The target is a pentapeptide repeat-containing protein from an Actinomycetes bacterium.

Target sequence: MDSSIDLNGGQLASRDFSGADLSNADLSSSNLWRANLCEVDLSGANLCRAFLCEVDLTGANLSNADLSGADLWSANLTGANLSGATLTGANMSGSNLEGAILPHNFGKIDSWSAGAWPTTLWPEGYGPVS

Starting nanobody, numbered sequentially along the chain: QVQLVESGGGLVQAGGSLRLSCAASGSTEYLHPEGWYRQAPGKQREVVATSLGGGRAEYADSVKGRFTISRDNDKNTVDLQMNNLKPEDTADYYCRALQHLGPGYRDTYWGQGTQVTVSS

The predicted pose of the binder on its target:
């Protein structure tokens, strides 16, 4: 394998990556503000501290992705696959996670944040719990 | 530096309508014209409506079904259509925008306010 795609720190705002194969890509610290990532394959990708405000991740594959410290404010994650993803320190305020598959033990082990306003739309049985 | 200018306030009778407009200017890169807040005399500022990605909006319970927020990302505007106004809606109305500078780093900007007075 030629090394994984390296887009570390990339300026990718508003770009259309819909349906792309970005599996195992390094998108850490990248600017993806309002990017179209609908149905994208981001499995195993590094999205640490990525700027994902208002991003469209509808139906995206984020299995085993590292979203530590990512800013997902107001992101659309409807139907996204987050199984095995790391969400430590991620900002989920205002995001839409309806129909998403969340990591095992989400809310027990992964440390994330969401404010009371704007609300986050969680899949059935999930959300801020003790 | 971002400047927010509100307009459209005024005096209206109960049951009437007003449309508030907020326009951003200046260094508006990665700006989200986020929503409308209000402050009645002697009360704390409260959220009225927030415009979110994907066309989603959230409203305070007191205004649901009467107010509609809309945002134009190309013009950096956020507007609030207020229908069926009640005297309880009397307040200074403030536009807020968020400028996203990176994960965990946002600047918050407020307009100077526009007064809405609803008479019975």
């Amino acid at each position: 394998m030629d090394s994984s795609i390296d887009l570390n720190g990339g300026q990718l705002a508003s770009r259309d990556f819909s349906g792309a194969d970005l599996s195992n890509a390094d998108l850490s610290s990248s600017n993806l503000w309002r990017a179209n990532l609908c149905e994208v394959d981001l499995s195993g990708a590094n999205l640490c501290r990525a700027f994902l405000c208002e991003v469209d991740l509808t139906g995206a594959n984020l299995s085993n992705a590292d979203l530590s410290g990512a800013d997902l404010w107001s992101a659309n994650l409807t139907g996204a696959n987050l199984s095995g993803a790391t969400l430590t320190g991620a900002n989920m305020s205002g995001s839409n996670l309806e129909g998403a598959i969340l990591p095992h033990n989400f809310g027990k082990i992964d440390s994330w944040s969401a404010g009371a306003w704007p609300t986050t739309l969680w899949p059935e049985g999930y959300g801020p719990v003790s | 530096q971002v400047q927010l200018v509100e307009s459209g306030g005024g005096l209206v009778q109960a049951g009437g309508s007003l449309r508030l407009s907020c326009a951003a200017s200046g260094s508006t890169e990665y700006l989200h014209p986020e929503g409308w807040y209000r402050q009645a005399p002697g009360k704390q500022r409260e959220v009225v409506a927030t415009s979110l990605g994907g066309g989603r909006a959230e409203y305070a319970d007191s205004v649901k079904g009467r107010f509609t927020i809309s945002r134009d990302n190309d013009k950096n505007t956020v507007d609030l259509q207020m229908n069926n106004l009640k005297p309880e809606d009397t307040a200074d109305y403030y536009c807020r925008a968020l400028q996203h500078l990176g994960p965990g780093y946002r600047d918050t900007y407020w307009g100077q306010g526009t007064q809405v007075t609803v008479s019975s």

All structures and all changes in binding described here are computed predictions, unconfirmed by measurement.

What happens with R to M at position 56 in the binder's CDR2? The arginine hydrogen-bonds to the target's G94 backbone and to T119, and lies against L121. The variant ranks lower than the starting design, which remains the current lead. No reliable binding pose emerges, plausibly because methionine keeps the length but cannot make those hydrogen bonds.

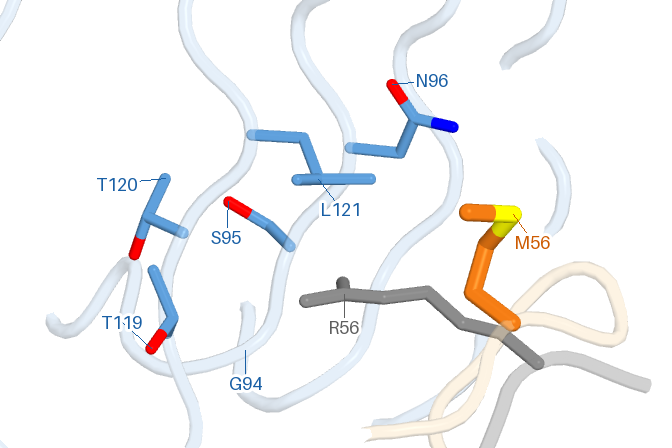
R to M at position 56 near target G94, T119 and L121, with the old side chain gray, the new one orange and target residues blue. These views use one predicted model apiece and draw its polar contacts as dashes; a bond that most other predictions lack is treated as absent in the text.

How does the binder respond to Y to K at position 30 in CDR1 and R to V at position 106 in CDR3? Y30 hydrogen-bonds to target N31 and rests against N31 and W33, while R106 forms a salt bridge with target D71. The variant ranks about level with the current lead and is not kept. K30 retains the packing and V106 loses contact, but binder H100 gains a hydrogen bond to D71, which may compensate.

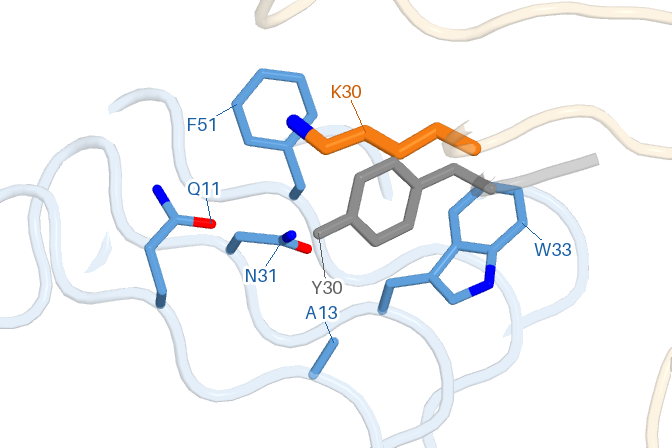
Y to K at position 30, near target N31 and W33.

What about Y to Q at position 30 with L to D at position 31? Y30 sits against target N31 and W33, and L31 only grazes W33 and R34. The calculation strongly disfavors the pair, so it is dropped. With no dependable pose, neither replacement can be singled out, though two polar side chains may suit the surface around W33 poorly.

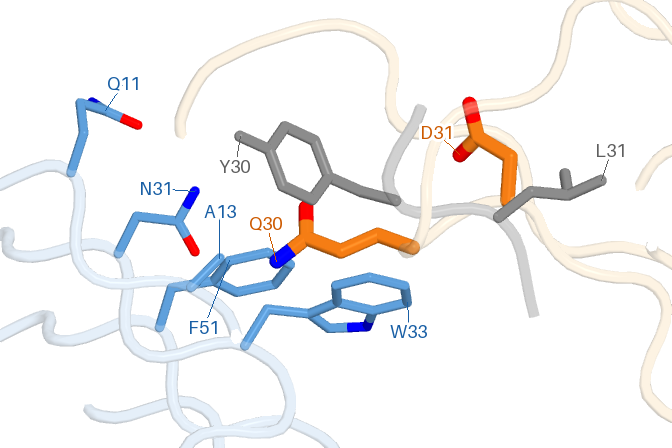
Y to Q at position 30 and L to D at position 31, laid onto the earlier design's pose near target N31 and W33.

What does Y to F at position 30 do alone? It removes the hydroxyl from a residue that hydrogen-bonds to target N31. The ranking is essentially unchanged, and the current lead stays. F30 still packs against N31 and W33, suggesting that the lost hydrogen bond contributes little.

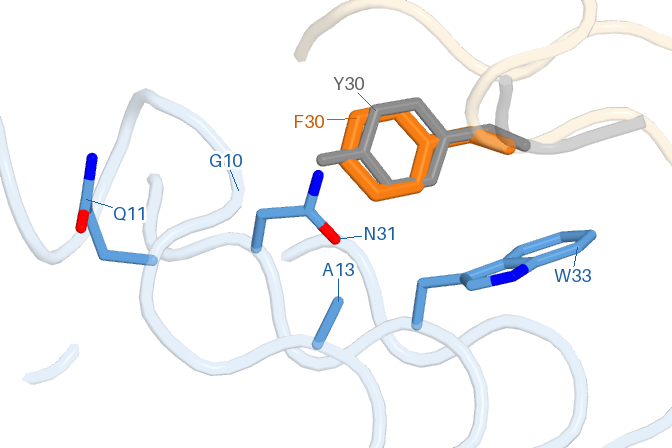
Y to F at position 30, beside target N31 and W33.

How does E to D at position 58 in CDR2 fare? The glutamate lies along target W117, P118 and T119, hydrogen-bonding to both the backbone and side chain of T119. This variant outperforms the current lead in silico and takes its place. D58 gives up the P118 contact but keeps the bonds to T119. The shorter side chain may hold its carboxylate in place with less loss of flexibility.

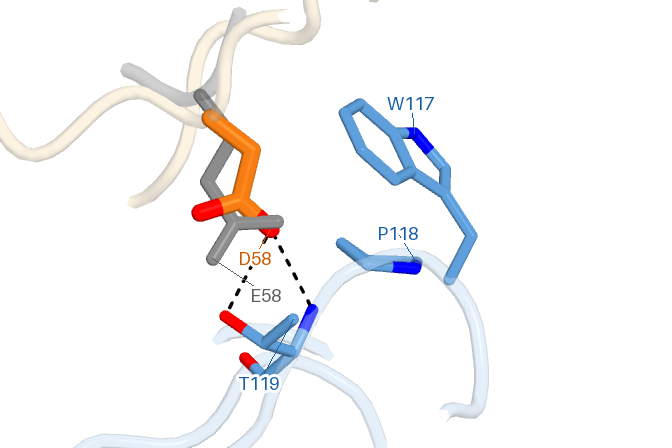
E to D at position 58, beside target W117, P118 and T119.

And D to Y at position 58? The aspartate touches target W117 and hydrogen-bonds to T119. The variant ranks lower, so D58 stays. Tyrosine still meets W117 but loses the bonds to T119, and binder T50 loses its bond to W117. New bonds from binder E34 and Y37 to W117 apparently do not make up the difference.

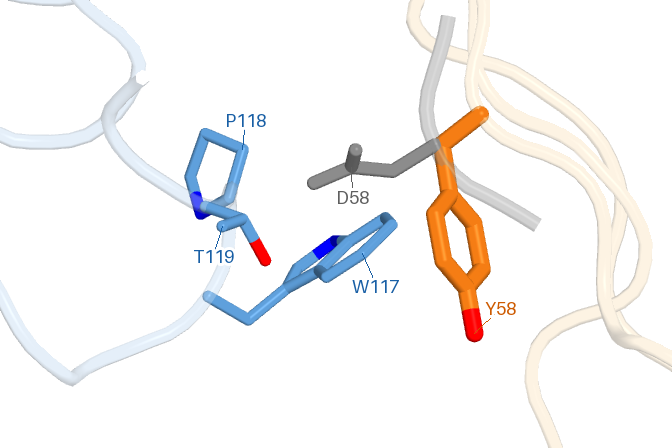
D to Y at position 58, beside target W117, P118 and T119.

What comes of combining L to Y at position 31, G to A at position 53 and G to F at position 104? In the current lead, the backbones of L31 and G53 hydrogen-bond to target R34 and S74 respectively, and G104 in CDR3 brushes D71. The calculation favors this variant, and all three replacements carry forward. A53 keeps the S74 bond and adds packing against target E54, F104 reaches target G69, and Y31 only skims W33. The added packing may outweigh the loss of the R34 bond and of binder H32's contacts with E54, but the credit cannot be divided.

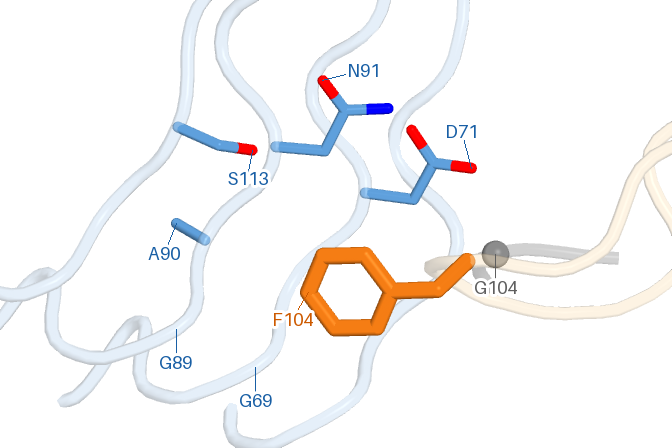
G to F at position 104, near target G69 and D71.

What follows from E to W at position 29, Y to D at position 30 and L to Q at position 52? E29 has no lasting target contact, Y30 touches target N31, W33 and F51, and L52 in CDR2 packs against target W73 and P118. The variant ranks far lower and is set aside. Its pose is uncertain, but placing polar groups where Y30 and L52 met hydrophobic rings is a plausible cause.

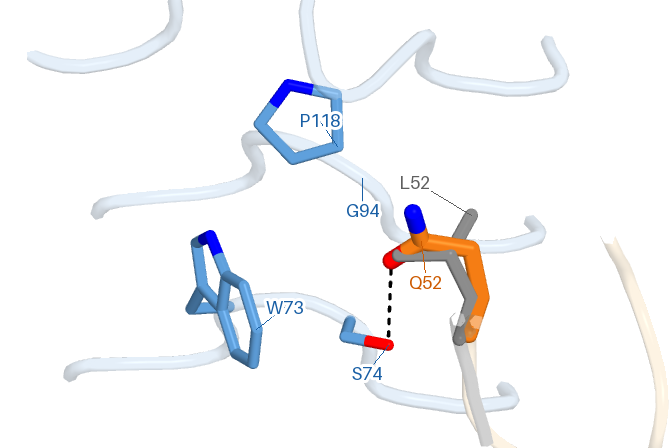
L to Q at position 52, near target W73 and P118.

How do L to R at position 98 and Y to L at position 105, both in CDR3, compare with the current lead? L98 rests on target W73, while Y105 makes no persistent contact. The variant ranks higher and becomes the current lead. R98 keeps the W73 packing and adds a salt bridge to target D71, a likely benefit, although it is not tested alone. L105 stays clear of the target. Binder L101 gains contacts with target N31 and F51, while Y30 loses its N31 bond and W33 packing.

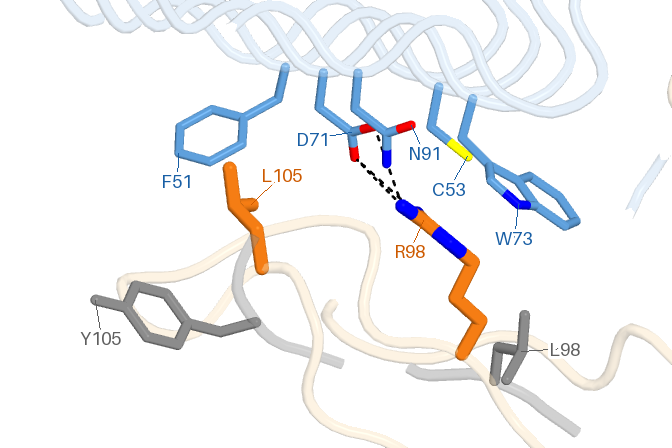
L to R at position 98 and Y to L at position 105, with target D71 and W73.

What is the effect of T to Y at position 50, R to K at position 98 and H to W at position 100? T50 in CDR2 packs against target W73, W117 and P118 and hydrogen-bonds to W117. R98 engages target D71 and W73, and H100 touches W33 and C53. The variant underperforms by a wide margin in silico and is not retained. Y50 loses the hydrogen bond, K98 keeps the salt bridge but leaves W73, and W100 lies against target Q11, N31 and F51 instead. The larger rings may be forcing the binder to shift.

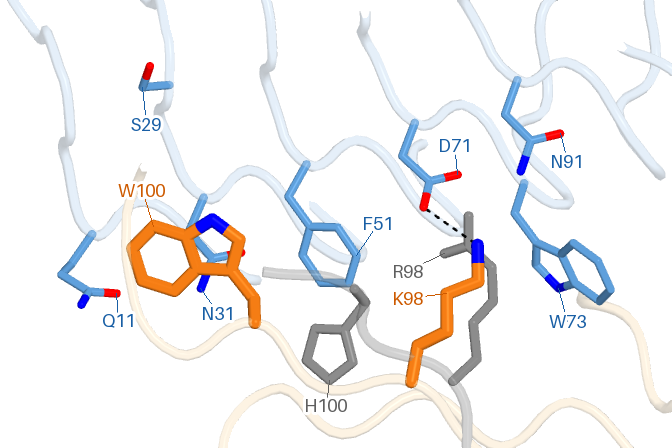
H to W at position 100 and R to K at position 98, with the old binder laid onto the new pose near target N31, F51, D71 and W73.

What if the replacements are H to L at position 32, T to Q at position 50 and L to T at position 101? H32 touches target W33, T50 hydrogen-bonds to W117, and L101 covers N31 and F51. This combination ranks much lower, leaving the current lead in place. L32 and Q50 preserve the packing, but the W117 bond disappears and T101 hardly reaches F51. Binder R98 also loses its salt bridge, so the cost is probably spread over several sites.

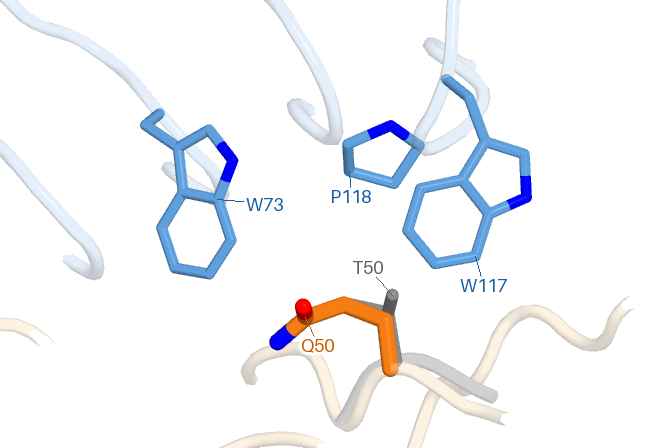
T to Q at position 50, among target W73, W117 and P118.

Where do A to P at position 53, Y to W at position 59 and L to V at position 105 lead? A53 touches target E54 and bonds through its backbone to S74, Y59 grazes target W117, and L105 has no stable contact. The variant is heavily disfavored by the calculation and is dropped. No trustworthy pose is found. Proline restricts the backbone and lacks an amide hydrogen, so it may disrupt the S74 bond, though the other replacements could contribute.

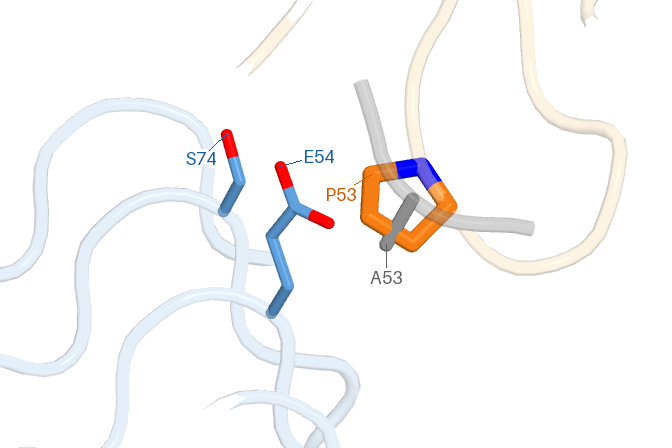
A to P at position 53, near target E54 and S74.

What about S to G at position 51 with L to I at position 105? S51 in CDR2 makes only glancing contact with target E54 and W73, and L105 makes no steady contact. The variant underperforms in silico, so neither replacement is kept. The contacts change too little to explain this, though glycine might loosen CDR2.

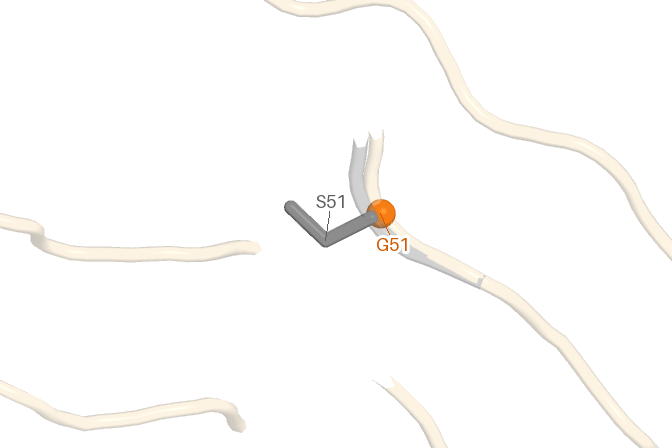
S to G at position 51, with no target residue close enough to be drawn.

How does the design fare with R to N at position 98, G to K at position 102 and L to I at position 105? R98 pairs with target D71 and lies on W73, G102 brushes F51, and L105 is off the interface. The variant ranks well below the current lead, which stands. None of the new residues holds a target contact, and binder H100 and L101 lose packing too. Asparagine probably lacks the reach and charge that suit this site.

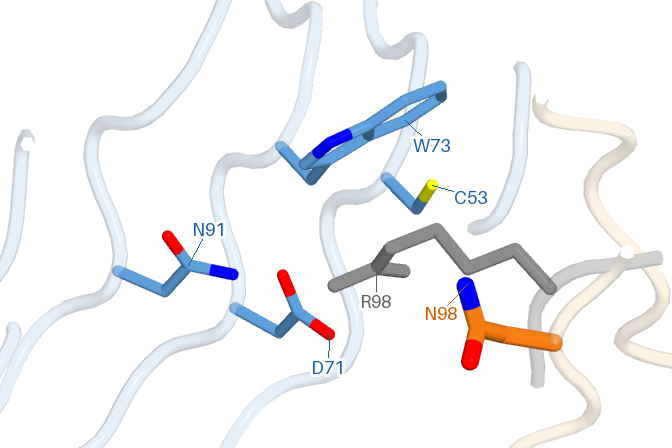
R to N at position 98, near target D71 and W73.

What results from L to W at position 52 with D to G at position 58? L52 fits against target W73, S74 and P118, while D58 touches W117 and hydrogen-bonds to T119. The calculation strongly disfavors the variant, and it is not adopted. The pose is unresolved, but tryptophan may crowd its site, and glycine has no side chain to bond with T119.

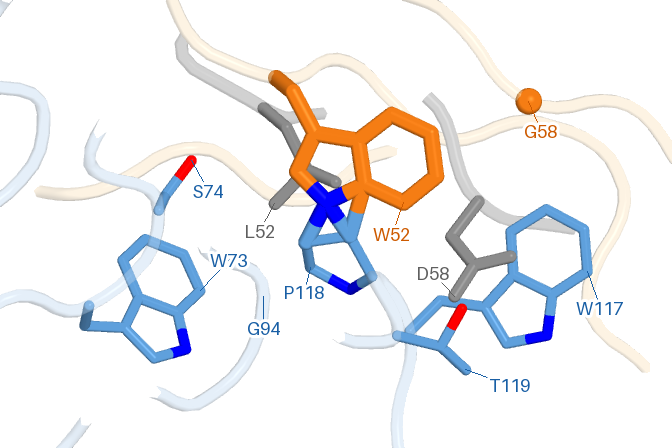
L to W at position 52 and D to G at position 58, near target W73, W117, P118 and T119.

The best design carries Y31, A53, D58, R98, F104 and L105. It ranks far higher than the starting nanobody, and its interface is predicted with confidence.

Final sequence: QVQLVESGGGLVQAGGSLRLSCAASGSTEYYHPEGWYRQAPGKQREVVATSLAGGRADYADSVKGRFTISRDNDKNTVDLQMNNLKPEDTADYYCRARQHLGPFLRDTYWGQGTQVTVSS

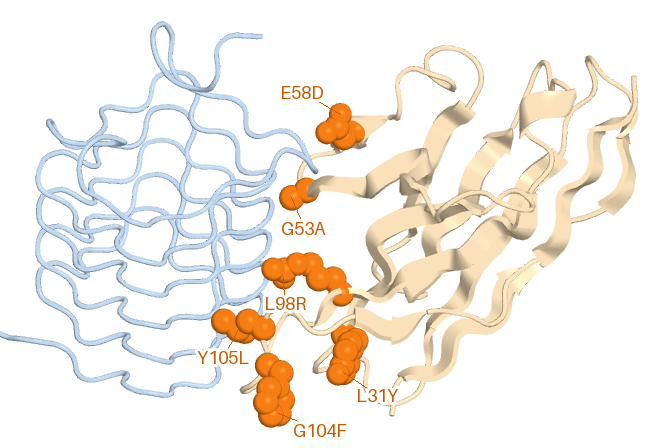
The whole final complex, with the target pale blue, the binder pale orange and side chains that differ from the start as orange spheres.

The predictions favor a binder that packs against this target's exposed aromatic residues and bonds to their polar neighbors. In CDR2, that means arginine at position 56 for the target's G94 and T119, and a short carboxylate at 58 for T119. Threonine at 50 and leucine at 52 fit around target W73, W117 and P118, and a small residue at 53 keeps the backbone bond to S74.

In CDR3, the favored design uses arginine at 98 to span target D71 and W73, with H100 and L101 covering W33, C53, N31 and F51. Framework R71 and N73 engage target E54 and R34 throughout the starting and final designs, but are never varied. Binder position 30 tolerates phenylalanine.

The calculations argue against removing the hydrogen-bonding groups at binder positions 56 and 58. Larger residues at 50, 52 or 100, proline at 53, glycine at 51, and shorter or polar substitutes at 52, 98 or 101 also look best avoided, although that evidence comes only from combined replacements.